The starting design was a 68-residue helical minibinder, set against a HEPN domain-containing protein from Actinomycetes.

Target sequence: MARWPRGEATIERLLAAGDLDAIDRSASDGGPLLAQAQRRLKIAEAALDIDTDGAYTNAYDAARLAATALLTQQGLRPTTRGGHRAVEEALLAQFGQGFAKFGVMRRRRHELDYPAATYTESSREEAEGAVGVARLFLDASKKILAELGFFDS

Starting binder sequence: MTEEELEELAEKIREFVKNKGSLEEKIELAFDEVEEAFKNGELDVSEKFGLLVDLYEYLVEEYKKENQ

Predicted structure:
Amino acid sequence: MARWPRGEATIERLLAAGDLDAIDRSASDGGPLLAQAQRRLKIAEAALDIDTDGAYTNAYDAARLAATALLTQQGLRPTTRGGHRAVEEALLAQFGQGFAKFGVMRRRRHELDYPAATYTESSREEAEGAVGVARLFLDASKKILAELGFFDS
Amino acid sequence: MTEEELEELAEKIREFVKNKGSLEEKIELAFDEVEEAFKNGELDVSEKFGLLVDLYEYLVEEYKKENQ
């Protein structure tokens, strides 16, 4: 059985604000999202020799799908209002500093997709780092998915 | 566990794997130690996730330092 040592108040706030939705227990299976995340990770790995920004963006997508899988397993779903921010807030509250790199990746990916005047393309080293973080995040998520319980505050 | 107790466990695991072969082997052993602690009731799922991430990051960073 899963335990919730922290983050319960944050999850309740996000639900009340409409940044997260509760979903039915019959739909609370994060496995398919982890499978999708694995496919995005493979795309990111392949893109390293072609398009480092694309590799970074796909690595972020893999991490986001894995994070969304963790929420889905608990019966939670980000809304359009909450978006990727709600995913970040929820999981940071539940998992703490172990989830901090997701936010860094989310903000960097935004820069790559929506360049400002100071835009700098990602280097191969930076993209490789993102792929590594995404792989780590996916692997850690796989190891805990079955241990997550339905959120029933 | 307290944050202090979690850091102590992480440190024990880091010391345990310090001289244990390749980067891949160290990661595997570190993850096994975390799983054991979880199965023994020493960790909750949030703590398990955090330790997996922290240990992986540590080992990759140490590998990079040794290979620069």

Every structure and every effect on binding here came from computer prediction, so each is at best a plausible estimate and none was measured.

The binder laid its third helix across a largely hydrophobic patch. Its Val45, Phe49, Leu52, Val53 and Tyr56 covered a surface that included the target's Phe95, Gly98, Leu136, Ala140 and Ile144. Its Ser46 and Lys48 hydrogen-bonded to the target's backbone, and its Glu57 paired with the target's Lys101. From the binder's second helix, Phe31 and Phe38 reached the target's Lys143 and Glu147. Each round was compared with the parent, meaning the best design up to that point.

The first round tried D44F, in the binder loop just before the third helix, where Asp44 had rested against the target's Pro5. The mutation was predicted to destabilize the complex. No reliable pose emerged, so the phenylalanine's contacts were unknown and the cause stayed open.

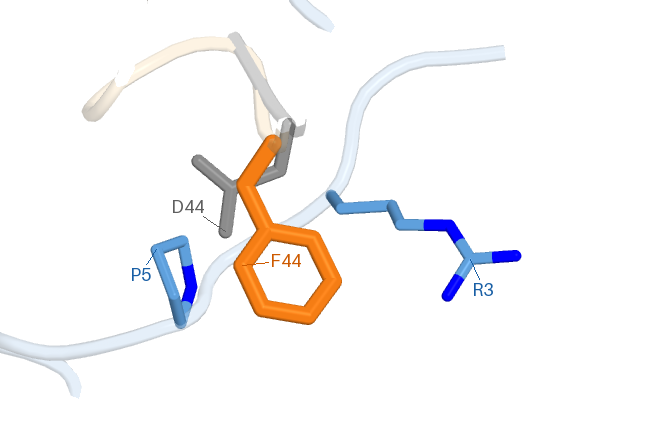
D44F laid onto the parent's pose near the target's Arg3 and Pro5, with the old side chain in gray, the new one in orange and target residues in blue. Each close-up shows one of several predicted models, with close polar atoms joined by dashes; the text follows the consensus of the predictions, so the two can differ.

Next came V45P, at the start of the third helix, where the binder's valine had nestled against the target's Ile144 and Leu148. Predicted stability fell, and the binder could not be placed with confidence. Proline restricts the backbone and has a different shape from valine, which may have spoiled this hydrophobic fit.

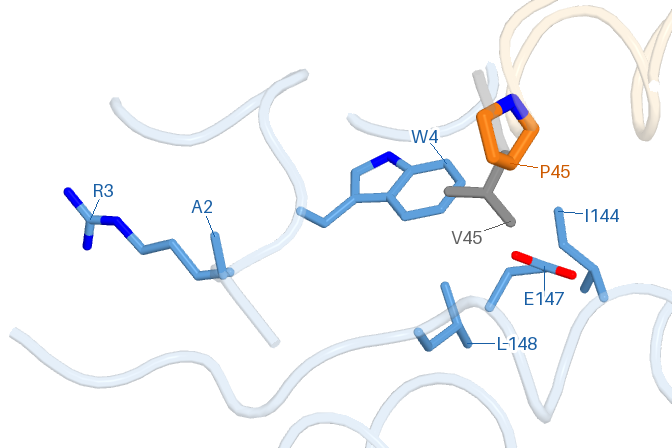
V45P, shown with the target's Trp4, Ile144, Glu147 and Leu148.

Round three, D44Y, returned to the loop aspartate beside the target's Pro5. The complex was predicted to be about as stable as before, and the parent stayed. The tyrosine touched the target's Arg3 and Pro5, while the binder's Ser46 lost its hydrogen bond to the backbone of the target's Gln94. Gain and loss may have cancelled, though the contacts did not explain why tyrosine fared better than phenylalanine.

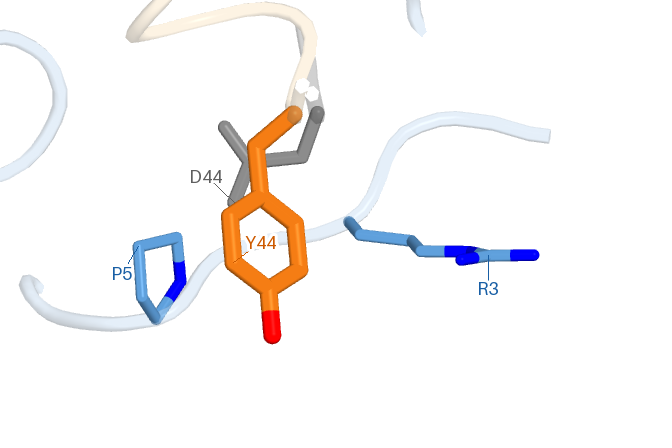
D44Y, shown with the target's Arg3 and Pro5.

D44N+V53A changed that same aspartate together with Val53, which had lain against the target's Gly98 and Leu136. The pair was predicted to destabilize the complex and gave no trustworthy pose. Alanine may have left a gap over the glycine, which has no side chain to fill one, but the lost charge in the loop could also have mattered.

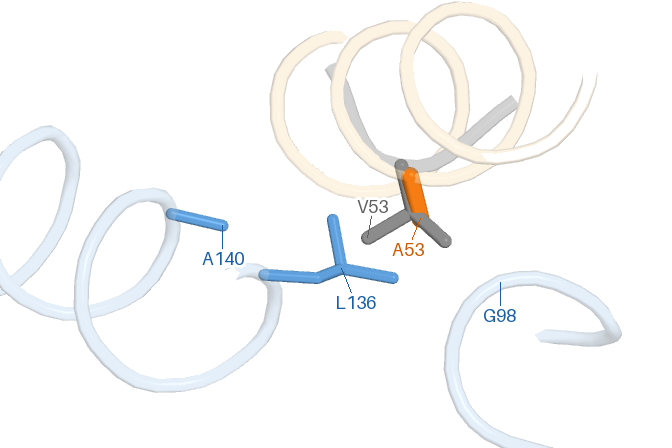
V53A, shown with the target's Gly98, Leu136 and Ala140.

Round five was F49W+Y56W. The binder's Phe49 had sat amid the target's Phe95, Gly98, Phe99, Ala140 and Ile144, and its Tyr56 had leaned on the target's Leu136. Predicted stability was essentially unchanged, so neither mutation was kept. Trp49 reached the target's Leu70 and Phe137 but gave up Gly98 and Phe99, and Trp56 added the target's Gly132. The binder's Ser46 also came away from the target's Phe95. The larger rings seemed to fit, but to trade one contact for another.

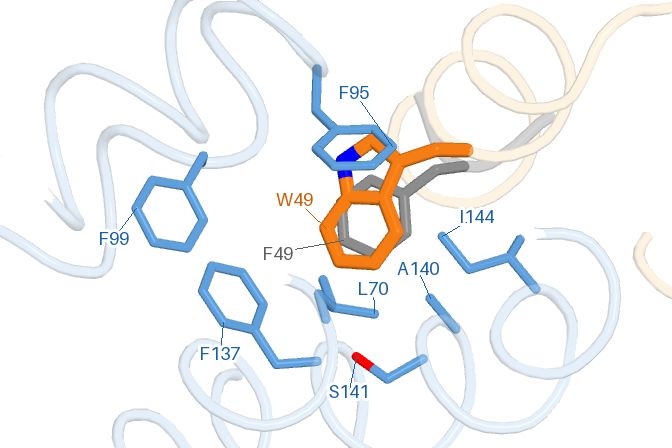
F49W, shown among the target's Leu70, Phe95, Phe99, Phe137, Ala140 and Ile144.

In D44T+L52K, the loop aspartate by the target's Pro5 changed along with Leu52, which had covered the target's Ala140 and Lys143. This was predicted to destabilize the complex severely, and no dependable pose was found. A positive charge on a hydrophobic patch, next to a target lysine, was a plausible cause, although the threonine's share could not be separated out.

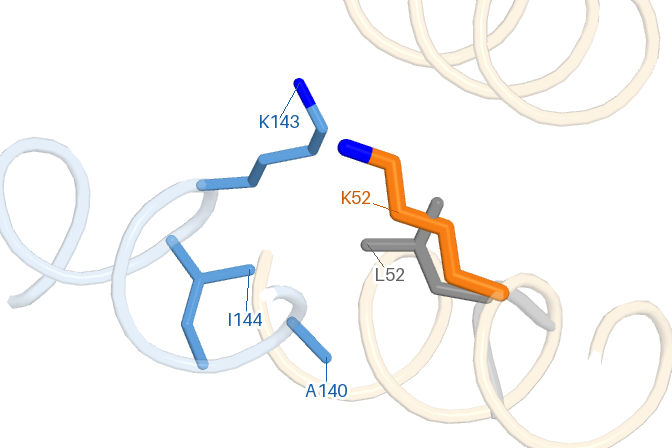
L52K laid onto the parent's pose, with the target's Ala140, Lys143 and Ile144.

Round seven made the single mutation F49L, replacing the ring that lay between the target's Phe95, Phe99, Ala140 and Ile144. The prediction was a large loss of stability, with the binder's placement left uncertain. Leucine is hydrophobic too, so greasiness alone did not appear to be enough. This pocket probably needed the size and flat face of an aromatic ring.

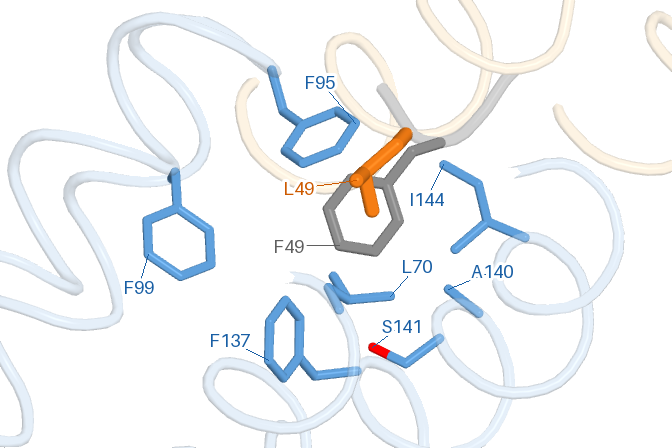
F49L, shown with the target's Phe95, Phe99, Phe137, Ala140 and Ile144.

Then came S46M+V53W. The binder's Ser46 had touched the target's Phe95 and hydrogen-bonded to the backbone of Gln94, while its Val53 had met the target's Gly98 and Leu136. Together the mutations were predicted to destabilize the complex, and no convincing pose resulted. Methionine lacks serine's hydroxyl, and tryptophan may have been too bulky for the valine's place. Either could have been responsible.

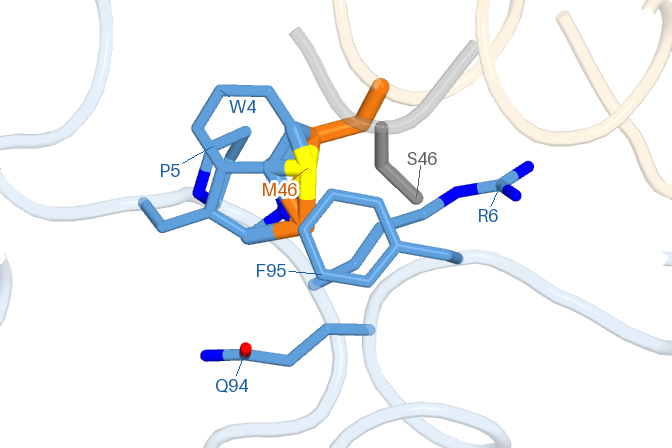
S46M, shown with the target's Trp4, Pro5, Arg6, Gln94 and Phe95.

Y56V shrank the binder's tyrosine that rested on the target's Leu136. It made no appreciable difference to predicted stability and was not retained. Valine still reached that leucine, which suggested that the ring and its hydroxyl had contributed little.

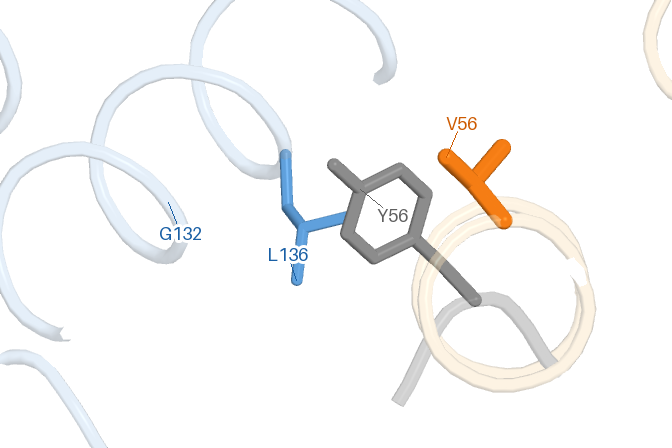
Y56V, shown with the target's Gly132 and Leu136.

Round ten, S46L+F49N, replaced both the serine bonded to the target's Gln94 and the phenylalanine in the pocket beside the target's Phe95. The complex was predicted to be far less stable, and the binder had no well-defined position. A small polar residue in that hydrophobic pocket was a likely liability, in keeping with F49L, but the serine's hydroxyl was gone as well.

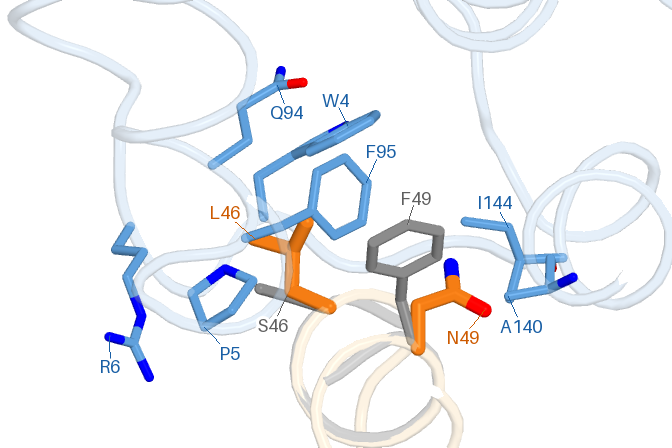
S46L+F49N laid onto the parent's pose, with the target's Arg6, Gln94, Phe95, Ala140 and Ile144.

F49Y added a hydroxyl to that same binder ring, between the target's Phe95 and Ile144. Predicted stability held level, and the starting design remained the parent. Tyrosine kept most of the contacts, gaining the target's Leu70 and losing Gly98. Like the tryptophan variant, it suggested that the pocket accepted different aromatic side chains.

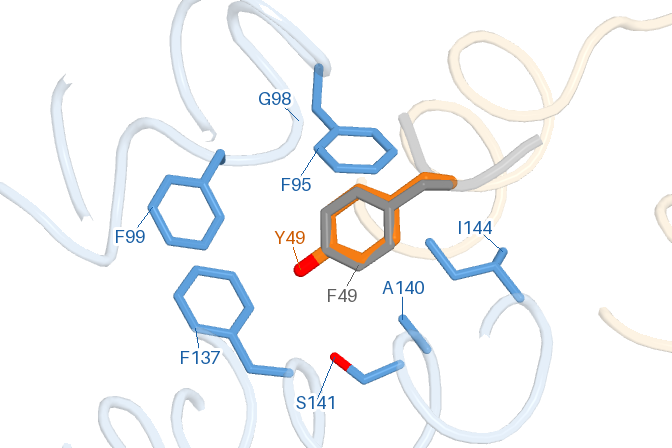
F49Y, shown with the target's Phe95, Gly98, Phe99, Phe137, Ala140 and Ile144.

Round twelve tried D54F, on the third helix, where the binder's aspartate had made no consistent contact with the target. The mutation was predicted to stabilize the complex, and this variant became the parent. Phenylalanine made no lasting target contact either, so the interface offered no explanation. An indirect effect was possible, since phenylalanine generally suits the middle of a helix better than aspartate.

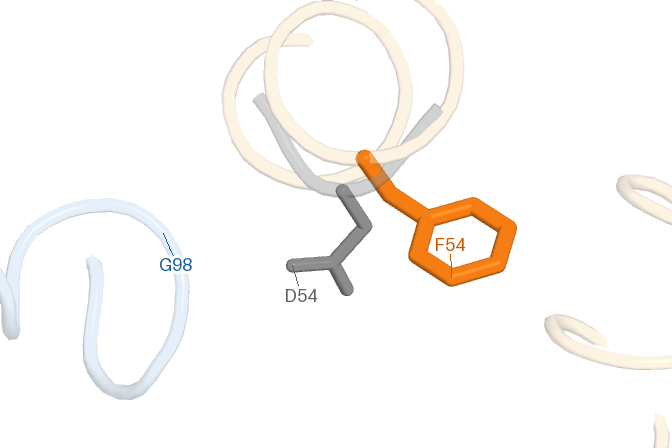
D54F, shown with the target's Gly98.

On that new parent came F31W+Y56A. The binder's Phe31 had touched only the target's Lys143, and its Tyr56 only the target's Leu136. The pair was predicted to stabilize the complex greatly, and both mutations were carried forward. Trp31 spread across the target's Leu136, Asp139, Ala140 and Lys143. Ala56 still touched the target's Leu136, although the binder's Val53 lost that contact in this model. The broad indole probably covered more of the target helix, perhaps using room freed by the alanine, but neither mutation was tested alone.

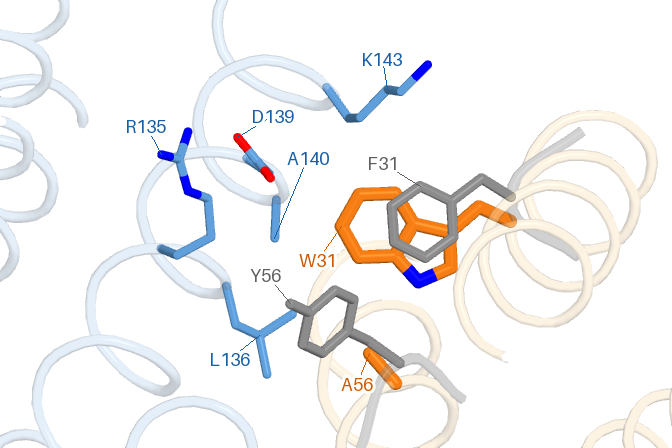
F31W+Y56A, shown with the target's Arg135, Leu136, Asp139, Ala140 and Lys143.

K48V followed. The binder's lysine had lain along the target's Lys143 and Ile144 and hydrogen-bonded to the backbone of Lys143. A steep drop in stability was predicted, and no credible pose remained. Valine is short and has no side-chain donor, so it presumably lost both the hydrogen bond and the packing of lysine's long stem.

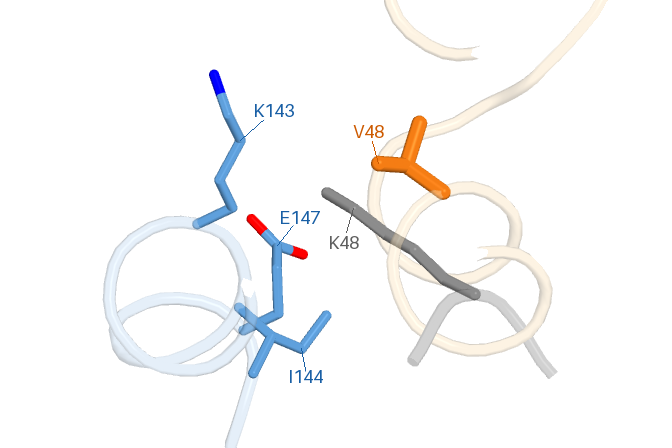
K48V, shown with the target's Lys143, Ile144 and Glu147.

Round fifteen was W31F+E47D. In the parent, Trp31 had spanned the target's Leu136, Asp139, Ala140 and Lys143, while Glu47 had pressed against the target's Arg6 and formed a salt bridge with it. The combination was predicted to destabilize the complex strongly. Phe31 reached only the target's Lys143, and Asp47 kept the salt bridge but lost the packing. That fitted an important role for the tryptophan, though the shorter acid may have contributed to the loss.

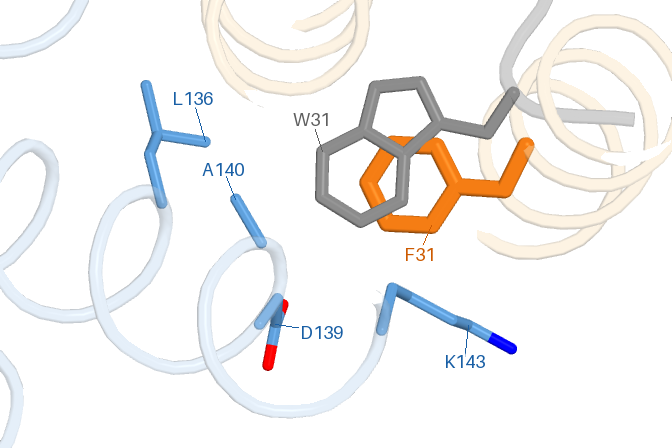
W31F, shown with the target's Leu136, Asp139, Ala140 and Lys143.

V60E changed a binder valine farther along the third helix, one with no regular target contact. Predicted stability rose, and the mutation was kept. The glutamate also stayed clear of the target, so contacts did not account for the gain. Its greater preference for helices may have helped.

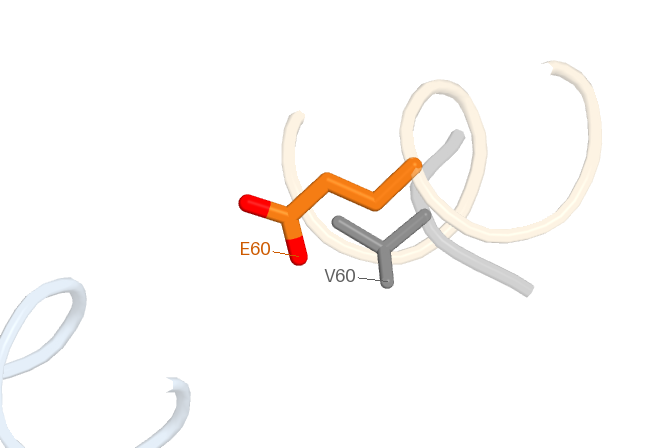
V60E, with no target residue near enough to be drawn.

The best design overall therefore carried F31W+D54F+Y56A+V60E. It was predicted to form a far more stable complex than the starting design, with a confidently modelled interface.

Final binder sequence: MTEEELEELAEKIREFVKNKGSLEEKIELAWDEVEEAFKNGELDVSEKFGLLVFLAEYLEEEYKKENQ

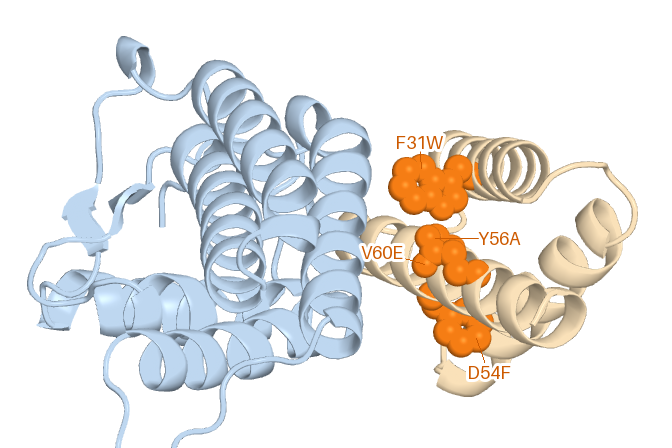
The whole final complex, with the target in pale blue, the binder in pale orange and the side chains that differ from the start as orange spheres.

So what did this target want from a binder? The predictions favored an aromatic ring at binder position 49, in the pocket between the target's Phe95, Ala140 and Ile144. They also favored tryptophan at 31, over the target helix from Leu136 to Lys143, in company with alanine at 56. Around these, the best design kept hydrophobic Val45, Leu52 and Val53, with Ser46 and Lys48 hydrogen-bonding to the target's backbone. Its Asp44 and Glu47 paired with the target's Arg6, and its Glu57 with the target's Lys101. Away from direct contact, phenylalanine at 54 and glutamate at 60 were preferred, for uncertain reasons.

The predictions argued most clearly against leucine at 49, valine at 48, proline at 45 and phenylalanine at 44. Lysine at 52, bulky replacements for Ser46, and a much smaller or larger residue at 53 also looked unfavorable, though these were seen only in paired mutations.